How can an antibody grip a surface where greasy side chains, charges and exposed backbone lie close together? This site on an EthD domain-containing protein from leotiomyceta poses that problem: covering nonpolar atoms is generally favorable, but polar groups stripped of water need new partners. All structures and binding outcomes here are predictions from modeling, not measurements.

Target sequence: MPAIITVAYPRPSGEVKFDLQYYLDKHMPLVSKTWGPSGLKSWTITEHSEGPYVIQAILQWESAGAFGTAAATEGGKEIFADVPNFTDLQPIVLTGEVKGTWSA

Starting antibody Fv: VH: QVQLQQSGPRLVRPSQTLSLTCAISGDSVTSKAAAWSWIRQSPSRGLEWLGRTRYYFDWKNEYAVSVKSRITVNPDTSRNQFTLQLNSVTPEDTALYYCARETRAFFLSGFDYWGQGTLVTVSS VL: QSALTQPASVSGSPGQSITISCTGTSSDVGDSPQVTWYQQHPDKAPKVLLYYVFIRASGVSSRFSGSKSGNTASLTISGLQAEDQADYHCSSPTNQDTLVFGGGTKLTVL

This is the structural model for those sequences.
């Protein structure tokens, strides 16, 4: 079953420290290189001007199991260790199986 | 490989300042992936988080509401240490004090390394 | 800040499963998926068991599992062993960038 993994960075009470240029130019290419062979199919990044989250990543995966397996490897540890290079925010991670789609 | 080494007095008189030091080896007090906290433990209140200092291009501190008016946590980058100062102590501050590293990498947060603990008694 | 509520004690026999609850409010456990569980043996510092409600720390047995519903997080220990006899603590961040612990639960293995 295809899955969507949502990574959302909460809006802090103070100054937002999130280096979006590094995230798009360095971090997400590392994610693509590392997890593309493991079942990651696409990612989409949104920046939010209001609400409880400032940055959201939407990751399309072959399955939730493929994500779980990939996250447990050395490659996953490398990806997690890169986060301080662009933010001190602690994201939430939501795992969902795709139950329906529509496109125009 | 990360170790936290505590030092400081075990007896403090009421109204004085409790000062403890935590020396870090195997990591840096300026690590962007960590925060540095003080936690105390007593039989009546269990574990109680007191406050933290953390570095992300500048220093930021957060303190528990219960002690916010009396507490300071300071980093010392030259010695790779951080300190606790708790002013105006009373016997209710008697506890086992720990320093701890709070991992903050990605979505994981928790105290993964702890000092050895210092039992501090506040008594006349 | 509010302490999280845990039962003071829980007991079980070897091989059984037990569950320890950690109840907070909508401003801590209910607001955050960042509930962390610790095991503490006598005269030792706590050791992380679970991050993020259910993610086991390195070297932690698959017998330890976690879940959360509403304002309550739960730690489950299956196949109970004598070495599991210890104190168990939960923690959660608050929506004020502070952190709270539960009161602790003493597990006795009979």
């Amino acid at each position: 079953m295809p899955a969507i993994i949502t990574v959302a960075y909460p809006r802090p009470s103070g100054e937002v420290k999130f280096d979006l240029q590094y995230y798009l130019d360095k971090h997400m290419p590392l994610v693509s290189k590392t997890w593309g062979p493991s079942g990651l199919k696409s990612w989409t990044i949104t920046e939010h001007s209001e609400g409880p989250y400032v940055i959201q990543a939407i990751l399309q995966w072959e399955s939730a199991g493929a994500f779980g397996t990939a996250a447990a490897t050395e490659g996953g540890k490398e990806i997690f260790a890169d986060v301080p290079n662009f933010t001190d925010l602690q994201p939430i991670v939501l795992t969902g199986e795709v139950k329906g789609t529509w496109s125009a | 490989q990360v170790q936290l080494q505590q030092s400081g007095p075990r007896l403090v008189r009421p109204s004085q300042t409790l000062s403890l030091t935590c020396a870090i080896s195997g990591d840096s007090v300026t690590s962007k992936a960590a925060a540095w906290s003080w936690i105390r433990q007593s039989p009546s209140r269990g574990l109680e988080w007191l406050g933290r200092t953390r570095y992300y291009f500048d220093w930021k501190n957060e303190y528990a509401v219960s002690v916010k008016s009396r507490i300071t946590v300071n980093p010392d980058t030259s010695r790779n240490q951080f300190t606790l100062q708790l002013n105006s102590v009373t016997p209710e501050d008697t506890a086992l004090y720990y320093c701890a590293r709070e991992t903050r990498a990605f979505f994981l947060s928790g105290f993964d390394y702890w000092g050895q603990g210092t039992l501090v008694t506040v008594s006349s | 800040q509010s302490a999280l509520t845990q039962p003071a004690s829980v007991s079980g026999s070897p091989g059984q499963s037990i569950t320890i609850s950690c109840t907070g409010t909508s401003s801590d456990v209910g607001d955050s998926p960042q509930v962390t569980w610790y095991q503490q043996h006598p005269d030792k510092a706590p050791k992380v068991l679970l991050y993020y409600v259910f993610i086991r720390a390195s070297g932690v047995s698959s017998r330890f599992s976690g879940s959360k519903s509403g304002n309550t997080a739960s730690l489950t220990i299956s196949g109970l062993q004598a070495e599991d006899q210890a104190d168990y603590h939960c923690s959660s961040p608050t929506n004020q960038d502070t952190l709270v612990f539960g009161g602790g639960t003493k597990l006795t293995v009979l």

Numbering runs sequentially along each chain. Antibody residues are marked heavy or light, and the CDRs are their binding loops. Each design makes one or more swaps in the template, the best design so far, and is compared with it.

## Design 1

Q: What does heavy Arg104Tyr + Phe106Tyr do in CDR-H3?

A: The pair is predicted to impair binding, so the start remains the template. There, heavy Arg104 grazes target Asp88 and Gln90, while heavy Phe106 lies against target Val7, Phe80, Val83, Pro91 and Val93. A hydroxyl may suit that greasy patch poorly, but the variant cannot be placed reliably, and neither swap can be singled out.

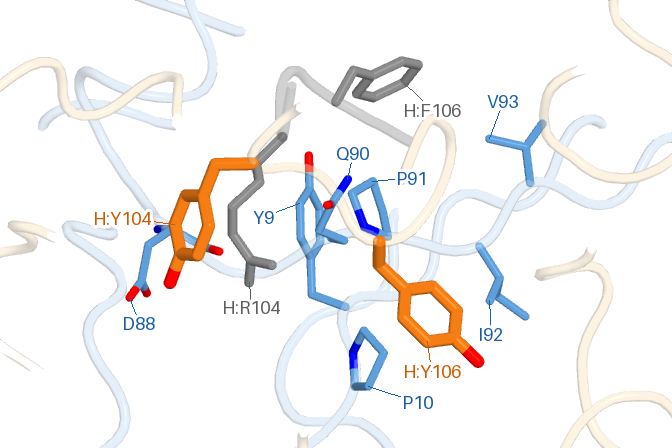
Heavy Arg104Tyr + Phe106Tyr is laid onto the template's pose near target Asp88, Gln90 and Pro91, with old side chains gray, new ones orange and target residues blue. Each close-up shows one of several predicted models, with close polar atoms joined by dashes; the description keeps to bonds found in a majority of the models.

## Design 2

Q: How does light Asp97Gly in CDR-L3 fare?

A: It is predicted to be tolerated, without gain, and is not kept. The aspartate only brushes target Ser13, so probably little is lost when glycine makes no lasting contact. Elsewhere, heavy Ala105 and Leu108 settle against target Phe80.

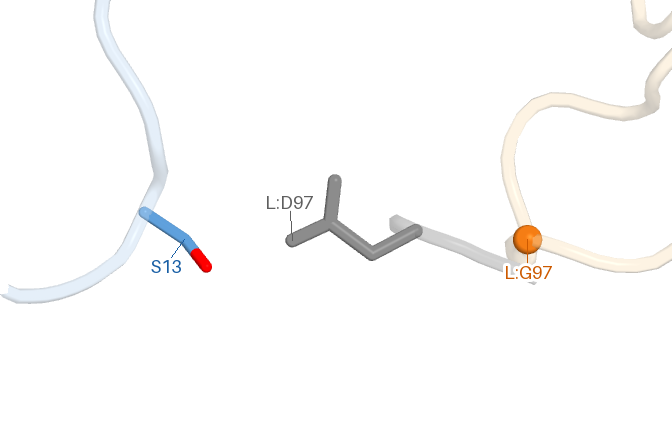
Light Asp97Gly is shown with target Ser13.

## Design 3

Q: What follows from heavy Phe106Gly in CDR-H3?

A: This is expected to be a far stronger binder and becomes the template. Glycine gives up the ring's extensive packing, and the backbone hydrogen bonds from heavy 106 and 108 to target Gln90 disappear. However, the pose shifts: heavy Ala33 now meets target Pro84, heavy Phe107 reaches target Phe67, and heavy Leu108 rests on target Phe80. Less bulk or a more flexible backbone may let the neighbors seat better. A residue with many contacts can still be worth replacing.

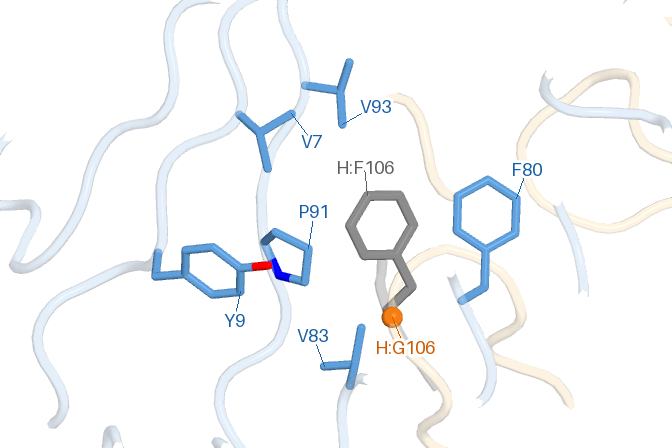
Heavy Phe106Gly is shown among target Phe80, Val83, Pro91 and Val93.

## Design 4

Q: What is the effect of light Thr94Val in CDR-L3?

A: The swap is predicted to improve binding and is carried forward. It trades a hydroxyl for a methyl group, though neither residue holds a contact with the target. Nearby light Gln96 gains packing against target Gln90, but the reason for the benefit is unclear and presumably indirect.

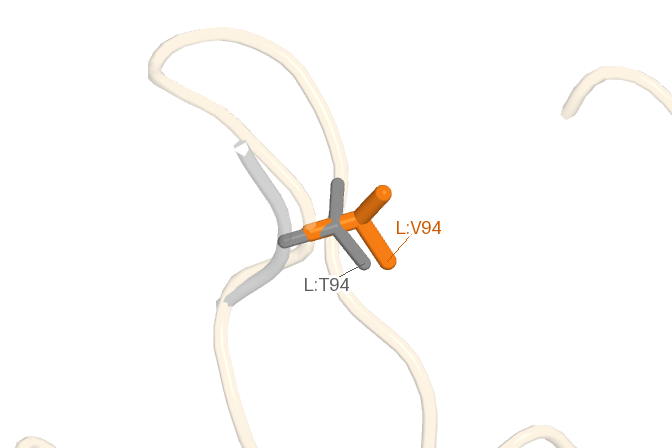
Light Thr94Val is shown with no target residue close enough to draw.

## Design 5

Q: How does heavy Arg54Glu + light Tyr52Ile, in CDR-H2 and CDR-L2, compare?

A: It is predicted to be severely damaging and is dropped. In the template, heavy Arg54 forms a salt bridge with target Asp88, and light Tyr52 leans on target Val93. Glutamate could turn attraction into repulsion, while isoleucine removes an aromatic surface. With two swaps and no dependable pose, the cause stays uncertain.

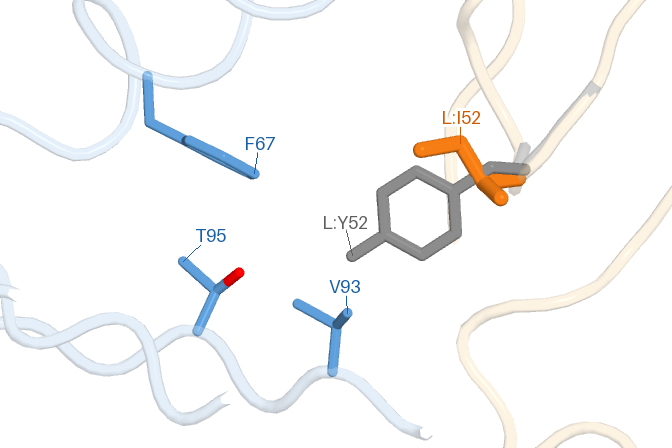
Light Tyr52Ile is overlaid on the template's pose near target Phe67, Val93 and Thr95.

## Design 6

Q: What happens with heavy Arg104Met in CDR-H3?

A: A much weaker binder is expected, and the template stands. Arginine packs against target Gln90, whereas methionine only skims it and Pro84. The salt bridge from heavy Arg54 to target Asp88 also goes, as does light Gln96's contact with target Gln90. Arginine's long, polar side chain may help organize this region.

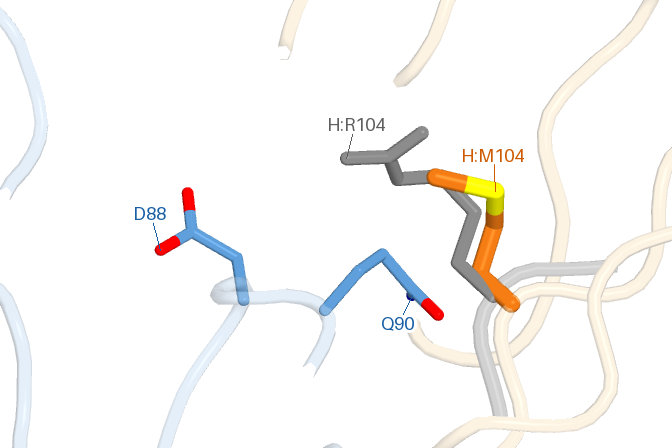
Heavy Arg104Met appears beside target Asp88 and Gln90.

## Design 7

Q: How does CDR-H3 respond to heavy Leu108Lys?

A: The swap is predicted to impair binding, so leucine stays. Leucine lies against target Lys77 and Phe80, while lysine keeps only Phe80, and light Gln96 leaves target Gln90. A positive charge probably fits poorly on a nonpolar patch beside another lysine.

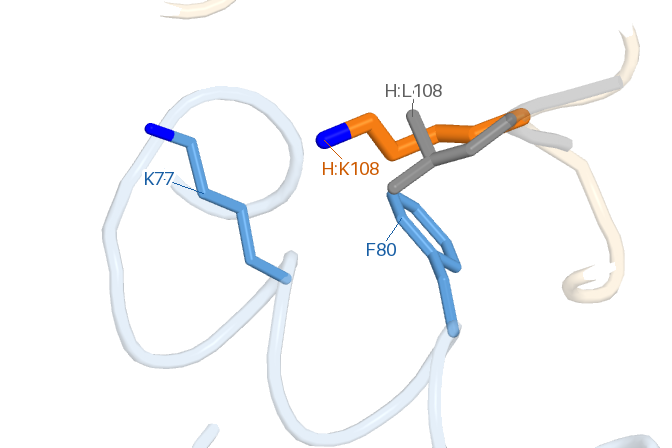
Heavy Leu108Lys is shown with target Lys77 and Phe80.

## Design 8

Q: What comes of heavy Tyr56Arg + Arg104Trp, in CDR-H2 and CDR-H3?

A: Binding is predicted to be greatly impaired, and neither swap is kept. Heavy Tyr56 nestles against target Lys17, Pro84, Thr87 and Asp88, hydrogen bonding to the backbone of Pro84 and Thr87. Arginine loses the Lys17 contact and the Pro84 bond. Tryptophan still covers target Gln90, but heavy Ser109 loses its hydrogen bond there. New contacts from heavy Phe57 and light Tyr52 apparently cannot compensate, and either swap could be responsible.

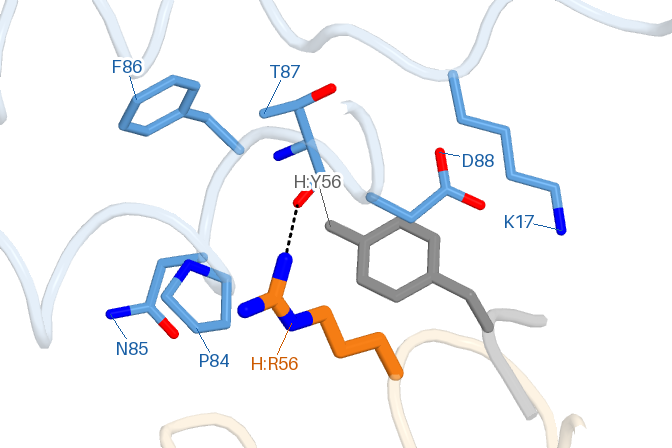
Heavy Tyr56Arg is shown with target Lys17 and Pro84 through Asp88.

## Design 9

Q: Where does heavy Ala33Phe + Tyr56Met, in CDR-H1 and CDR-H2, rank?

A: It is expected to be a far weaker binder and is set aside. Phenylalanine touches target Pro84 as alanine does. Methionine retains packing with target Pro84, Thr87 and Asp88, but loses Lys17 and both backbone hydrogen bonds. Nonpolar contact alone may be insufficient here, although added bulk at heavy 33 could also contribute.

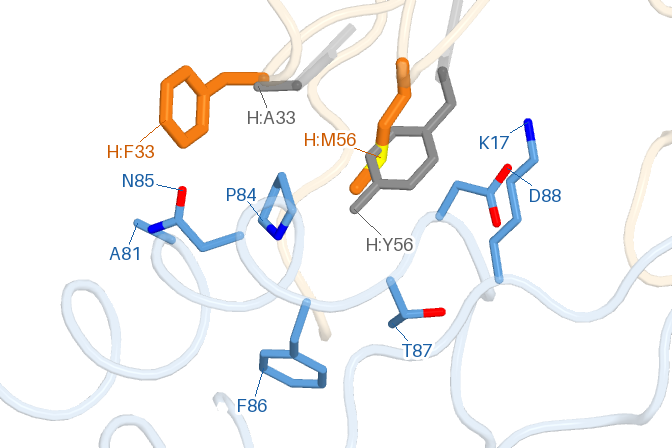
Heavy Ala33Phe + Tyr56Met appears near target Lys17, Ala81, Pro84 and Thr87.

## Design 10

Q: What does light Arg56Phe do in CDR-L2?

A: Predicted binding is essentially unchanged, and the template stays. Arginine grazes target Lys77, and phenylalanine is similarly peripheral to target Ala72 and Lys77. Light Gln96 loses its packing with target Gln90, suggesting that this contact matters little by itself.

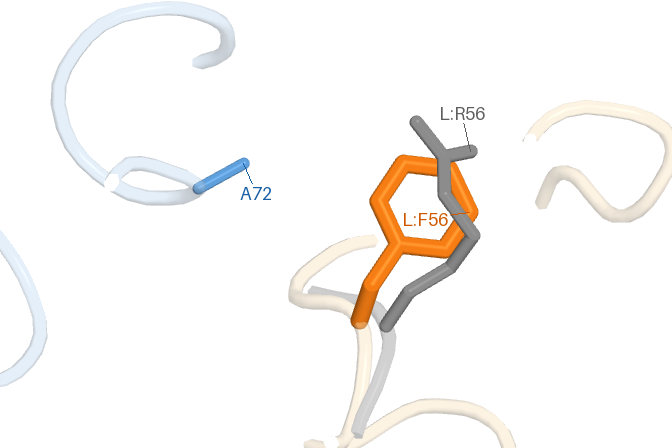
Light Arg56Phe is shown beside target Ala72.

## Design 11

Q: How does heavy Phe57His in CDR-H2 fare?

A: It is predicted to be tolerated, with no advantage, and is not adopted. Phenylalanine rests against target Lys17, which the smaller, more polar histidine hardly reaches. That packing seems to contribute little.

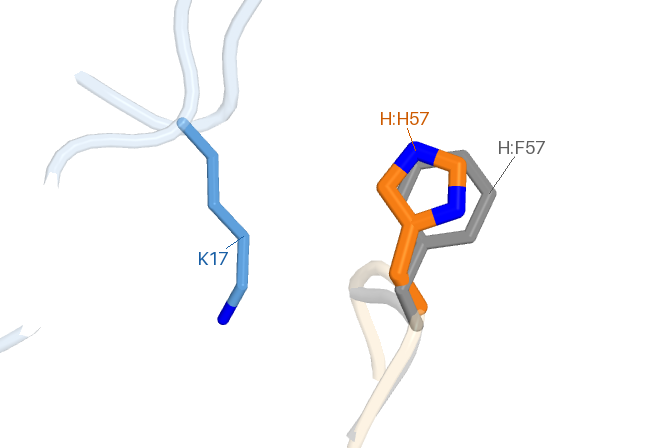
Heavy Phe57His is shown beside target Lys17.

## Design 12

Q: What is the effect of heavy Arg54Asn in CDR-H2?

A: The swap is predicted to be highly damaging, so arginine remains. Short, neutral asparagine loses the salt bridge to target Asp88 and finds no stable replacement contact. Light Gln96 also parts from target Gln90. As a single swap, this is the clearest evidence that the charge pair matters.

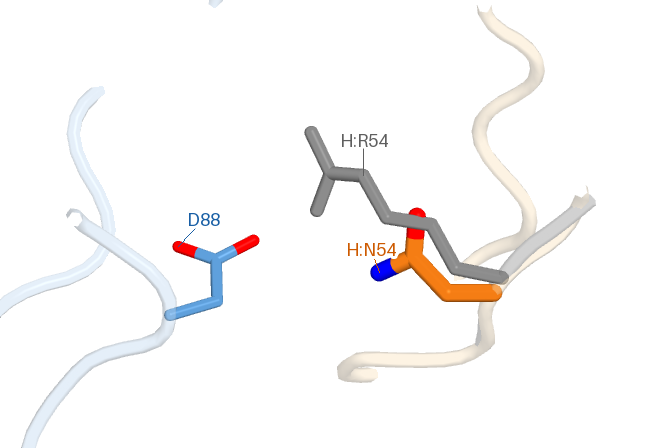
Heavy Arg54Asn is shown with target Asp88.

## Design 13

Q: What happens with heavy Leu108Phe + light Asp97Glu, in CDR-H3 and CDR-L3?

A: A weaker binder is expected, leaving the template unchanged. Phenylalanine keeps target Phe80 but loses Lys77, and heavy Ser109 no longer hydrogen bonds to target Gln90. Glutamate, like aspartate, merely brushes target Ser13. The bulky ring may disturb its loop, though the pair does not isolate that effect.

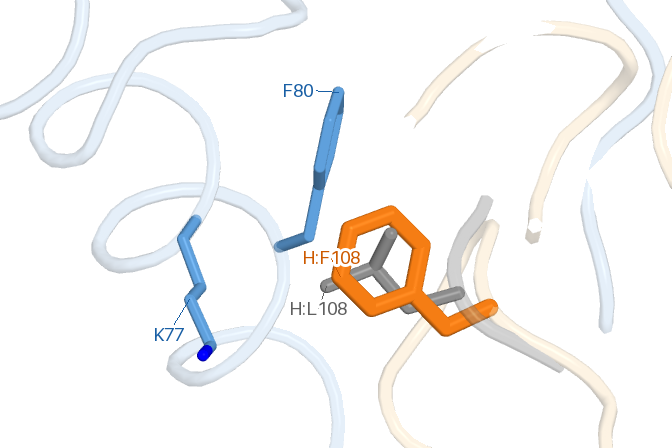
Heavy Leu108Phe appears with target Lys77 and Phe80.

## Design 14

Q: How does heavy Tyr56Asn + light Ser32Val, in CDR-H2 and CDR-L1, compare?

A: The pair is predicted to impair binding sharply and is dropped. Asparagine keeps only the backbone bond to target Thr87 and packing with Asp88. That target aspartate loses its salt bridge to heavy Arg54 and now lies near the like-charged heavy Asp58. Valine gains contact with target Leu94, and heavy Phe57 with target Thr87 and Asp88, but the disrupted polar network plausibly outweighs these gains.

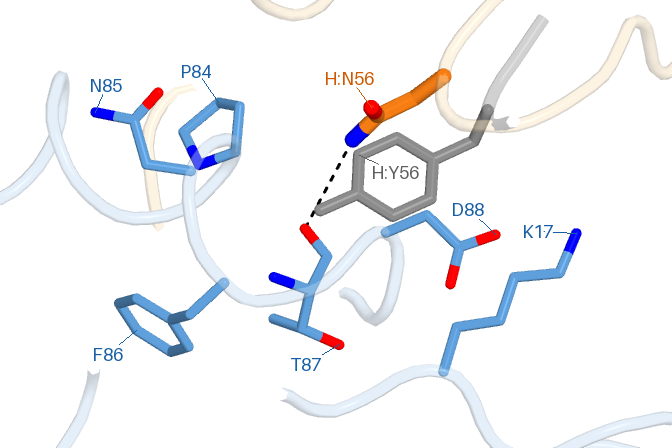
Heavy Tyr56Asn is shown near target Lys17, Pro84, Thr87 and Asp88.

## Design 15

Q: What follows from heavy Leu108Ile in CDR-H3?

A: An equally strong binder is expected, and the template keeps leucine. Isoleucine holds target Phe80, which heavy Ala105 now also meets, but loses target Lys77. Since all three replacements at this position lose Lys77, an uncharged, aliphatic side chain probably matters more than that contact.

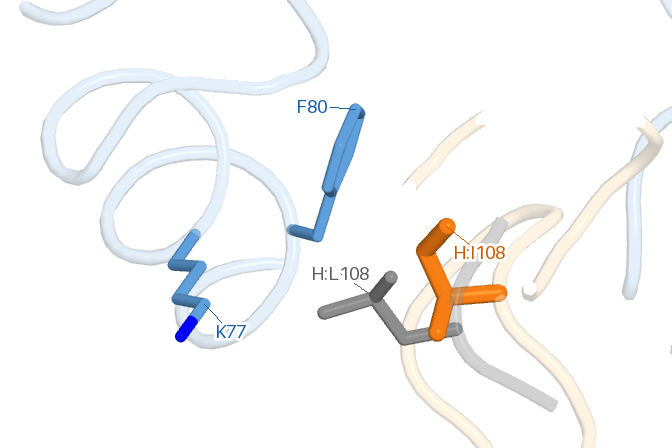
Heavy Leu108Ile is shown near target Lys77 and Phe80.

## Design 16

Q: What does heavy Tyr56Lys do in CDR-H2?

A: It is predicted to be very damaging, and tyrosine stays. No trustworthy pose emerges, so the new contacts are unknown. A flexible cation probably cannot reproduce tyrosine's ring packing and hydrogen bonds, and target Lys17 may repel it.

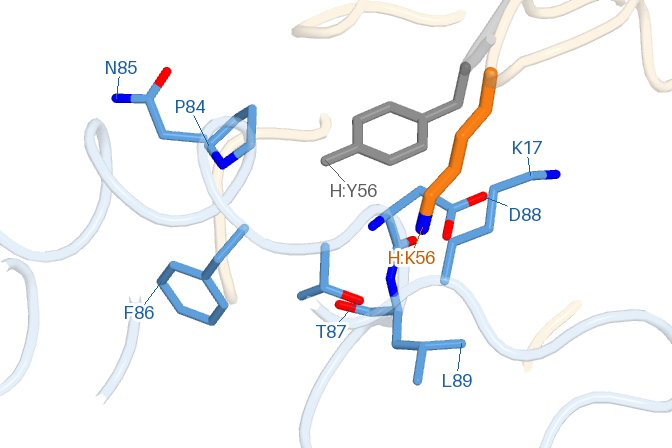
Heavy Tyr56Lys is laid onto the template's pose near target Lys17 and Pro84 through Leu89.

## Design 17

Q: What comes of heavy Phe107Leu + light Pro33Leu, in CDR-H3 and CDR-L1?

A: The pair is predicted to be advantageous and joins the template. Heavy Leu107 keeps target Phe80 and Val93 while giving up the ring's contacts with Phe67 and Pro91. Light Leu33 loses proline's faint touch on target Val93, and heavy Ala105 gains packing with target Pro84. The loops may settle more comfortably, but neither swap can take the credit alone.

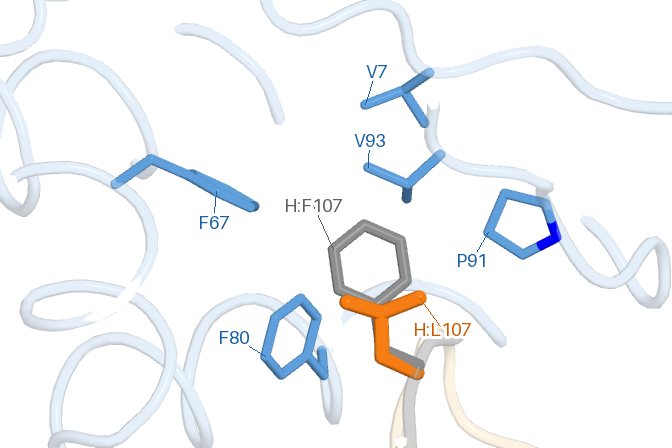
Heavy Phe107Leu is shown among target Phe67, Phe80, Pro91 and Val93.

## Design 18

Q: How does light Ala57Tyr in CDR-L2 fare?

A: The swap is predicted to be neutral and is not kept. Alanine scarcely reaches target Lys77, and tyrosine makes no persistent contact, so the ring probably lies outside the interface.

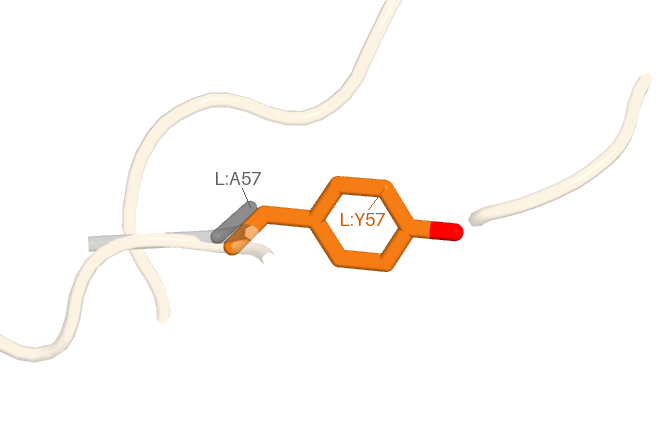
Light Ala57Tyr is shown with no target residue near enough to draw.

## What the predictions favor

The best design carries heavy Phe106Gly + Phe107Leu and light Pro33Leu + Thr94Val. It is expected to be a far stronger binder than the start, and its interface is modeled with confidence.

Final sequence: VH: QVQLQQSGPRLVRPSQTLSLTCAISGDSVTSKAAAWSWIRQSPSRGLEWLGRTRYYFDWKNEYAVSVKSRITVNPDTSRNQFTLQLNSVTPEDTALYYCARETRAGLLSGFDYWGQGTLVTVSS VL: QSALTQPASVSGSPGQSITISCTGTSSDVGDSLQVTWYQQHPDKAPKVLLYYVFIRASGVSSRFSGSKSGNTASLTISGLQAEDQADYHCSSPVNQDTLVFGGGTKLTVL

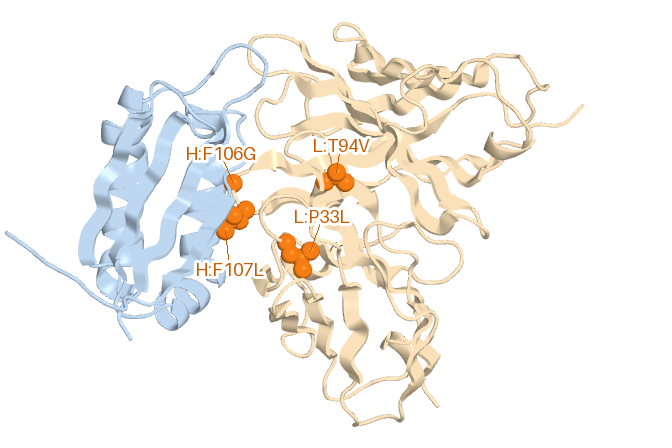
The final complex shows the target in pale blue and the antibody in pale orange, with side chains that differ from the start as orange spheres.

Along the target's polar stretch, the predictions favor arginine at heavy 54 to pair with target Asp88, and tyrosine at heavy 56 to combine ring packing with hydrogen bonds to the backbone of target Pro84 and Thr87. Heavy Arg104 and Ser109 hydrogen bond to target Gln90.

At the nonpolar patch around target Phe80 and Val93, they favor glycine at heavy 106, leucine or isoleucine at heavy 108, and leucine at heavy 107, tested only alongside light Leu33. Valine at light 94 appears to help indirectly. Light Phe54 and Ile55 cover the target helix at Ala71 and Ala72, and heavy Asp58 pairs with target Lys17, although no swap tests these three.

The predictions argue against removing either key arginine, replacing heavy Tyr56, restoring a ring at heavy 106, or putting positive charge, and perhaps aromatic bulk, at heavy 108. Heavy 57 and light 56, 57 and 97 appear more forgiving.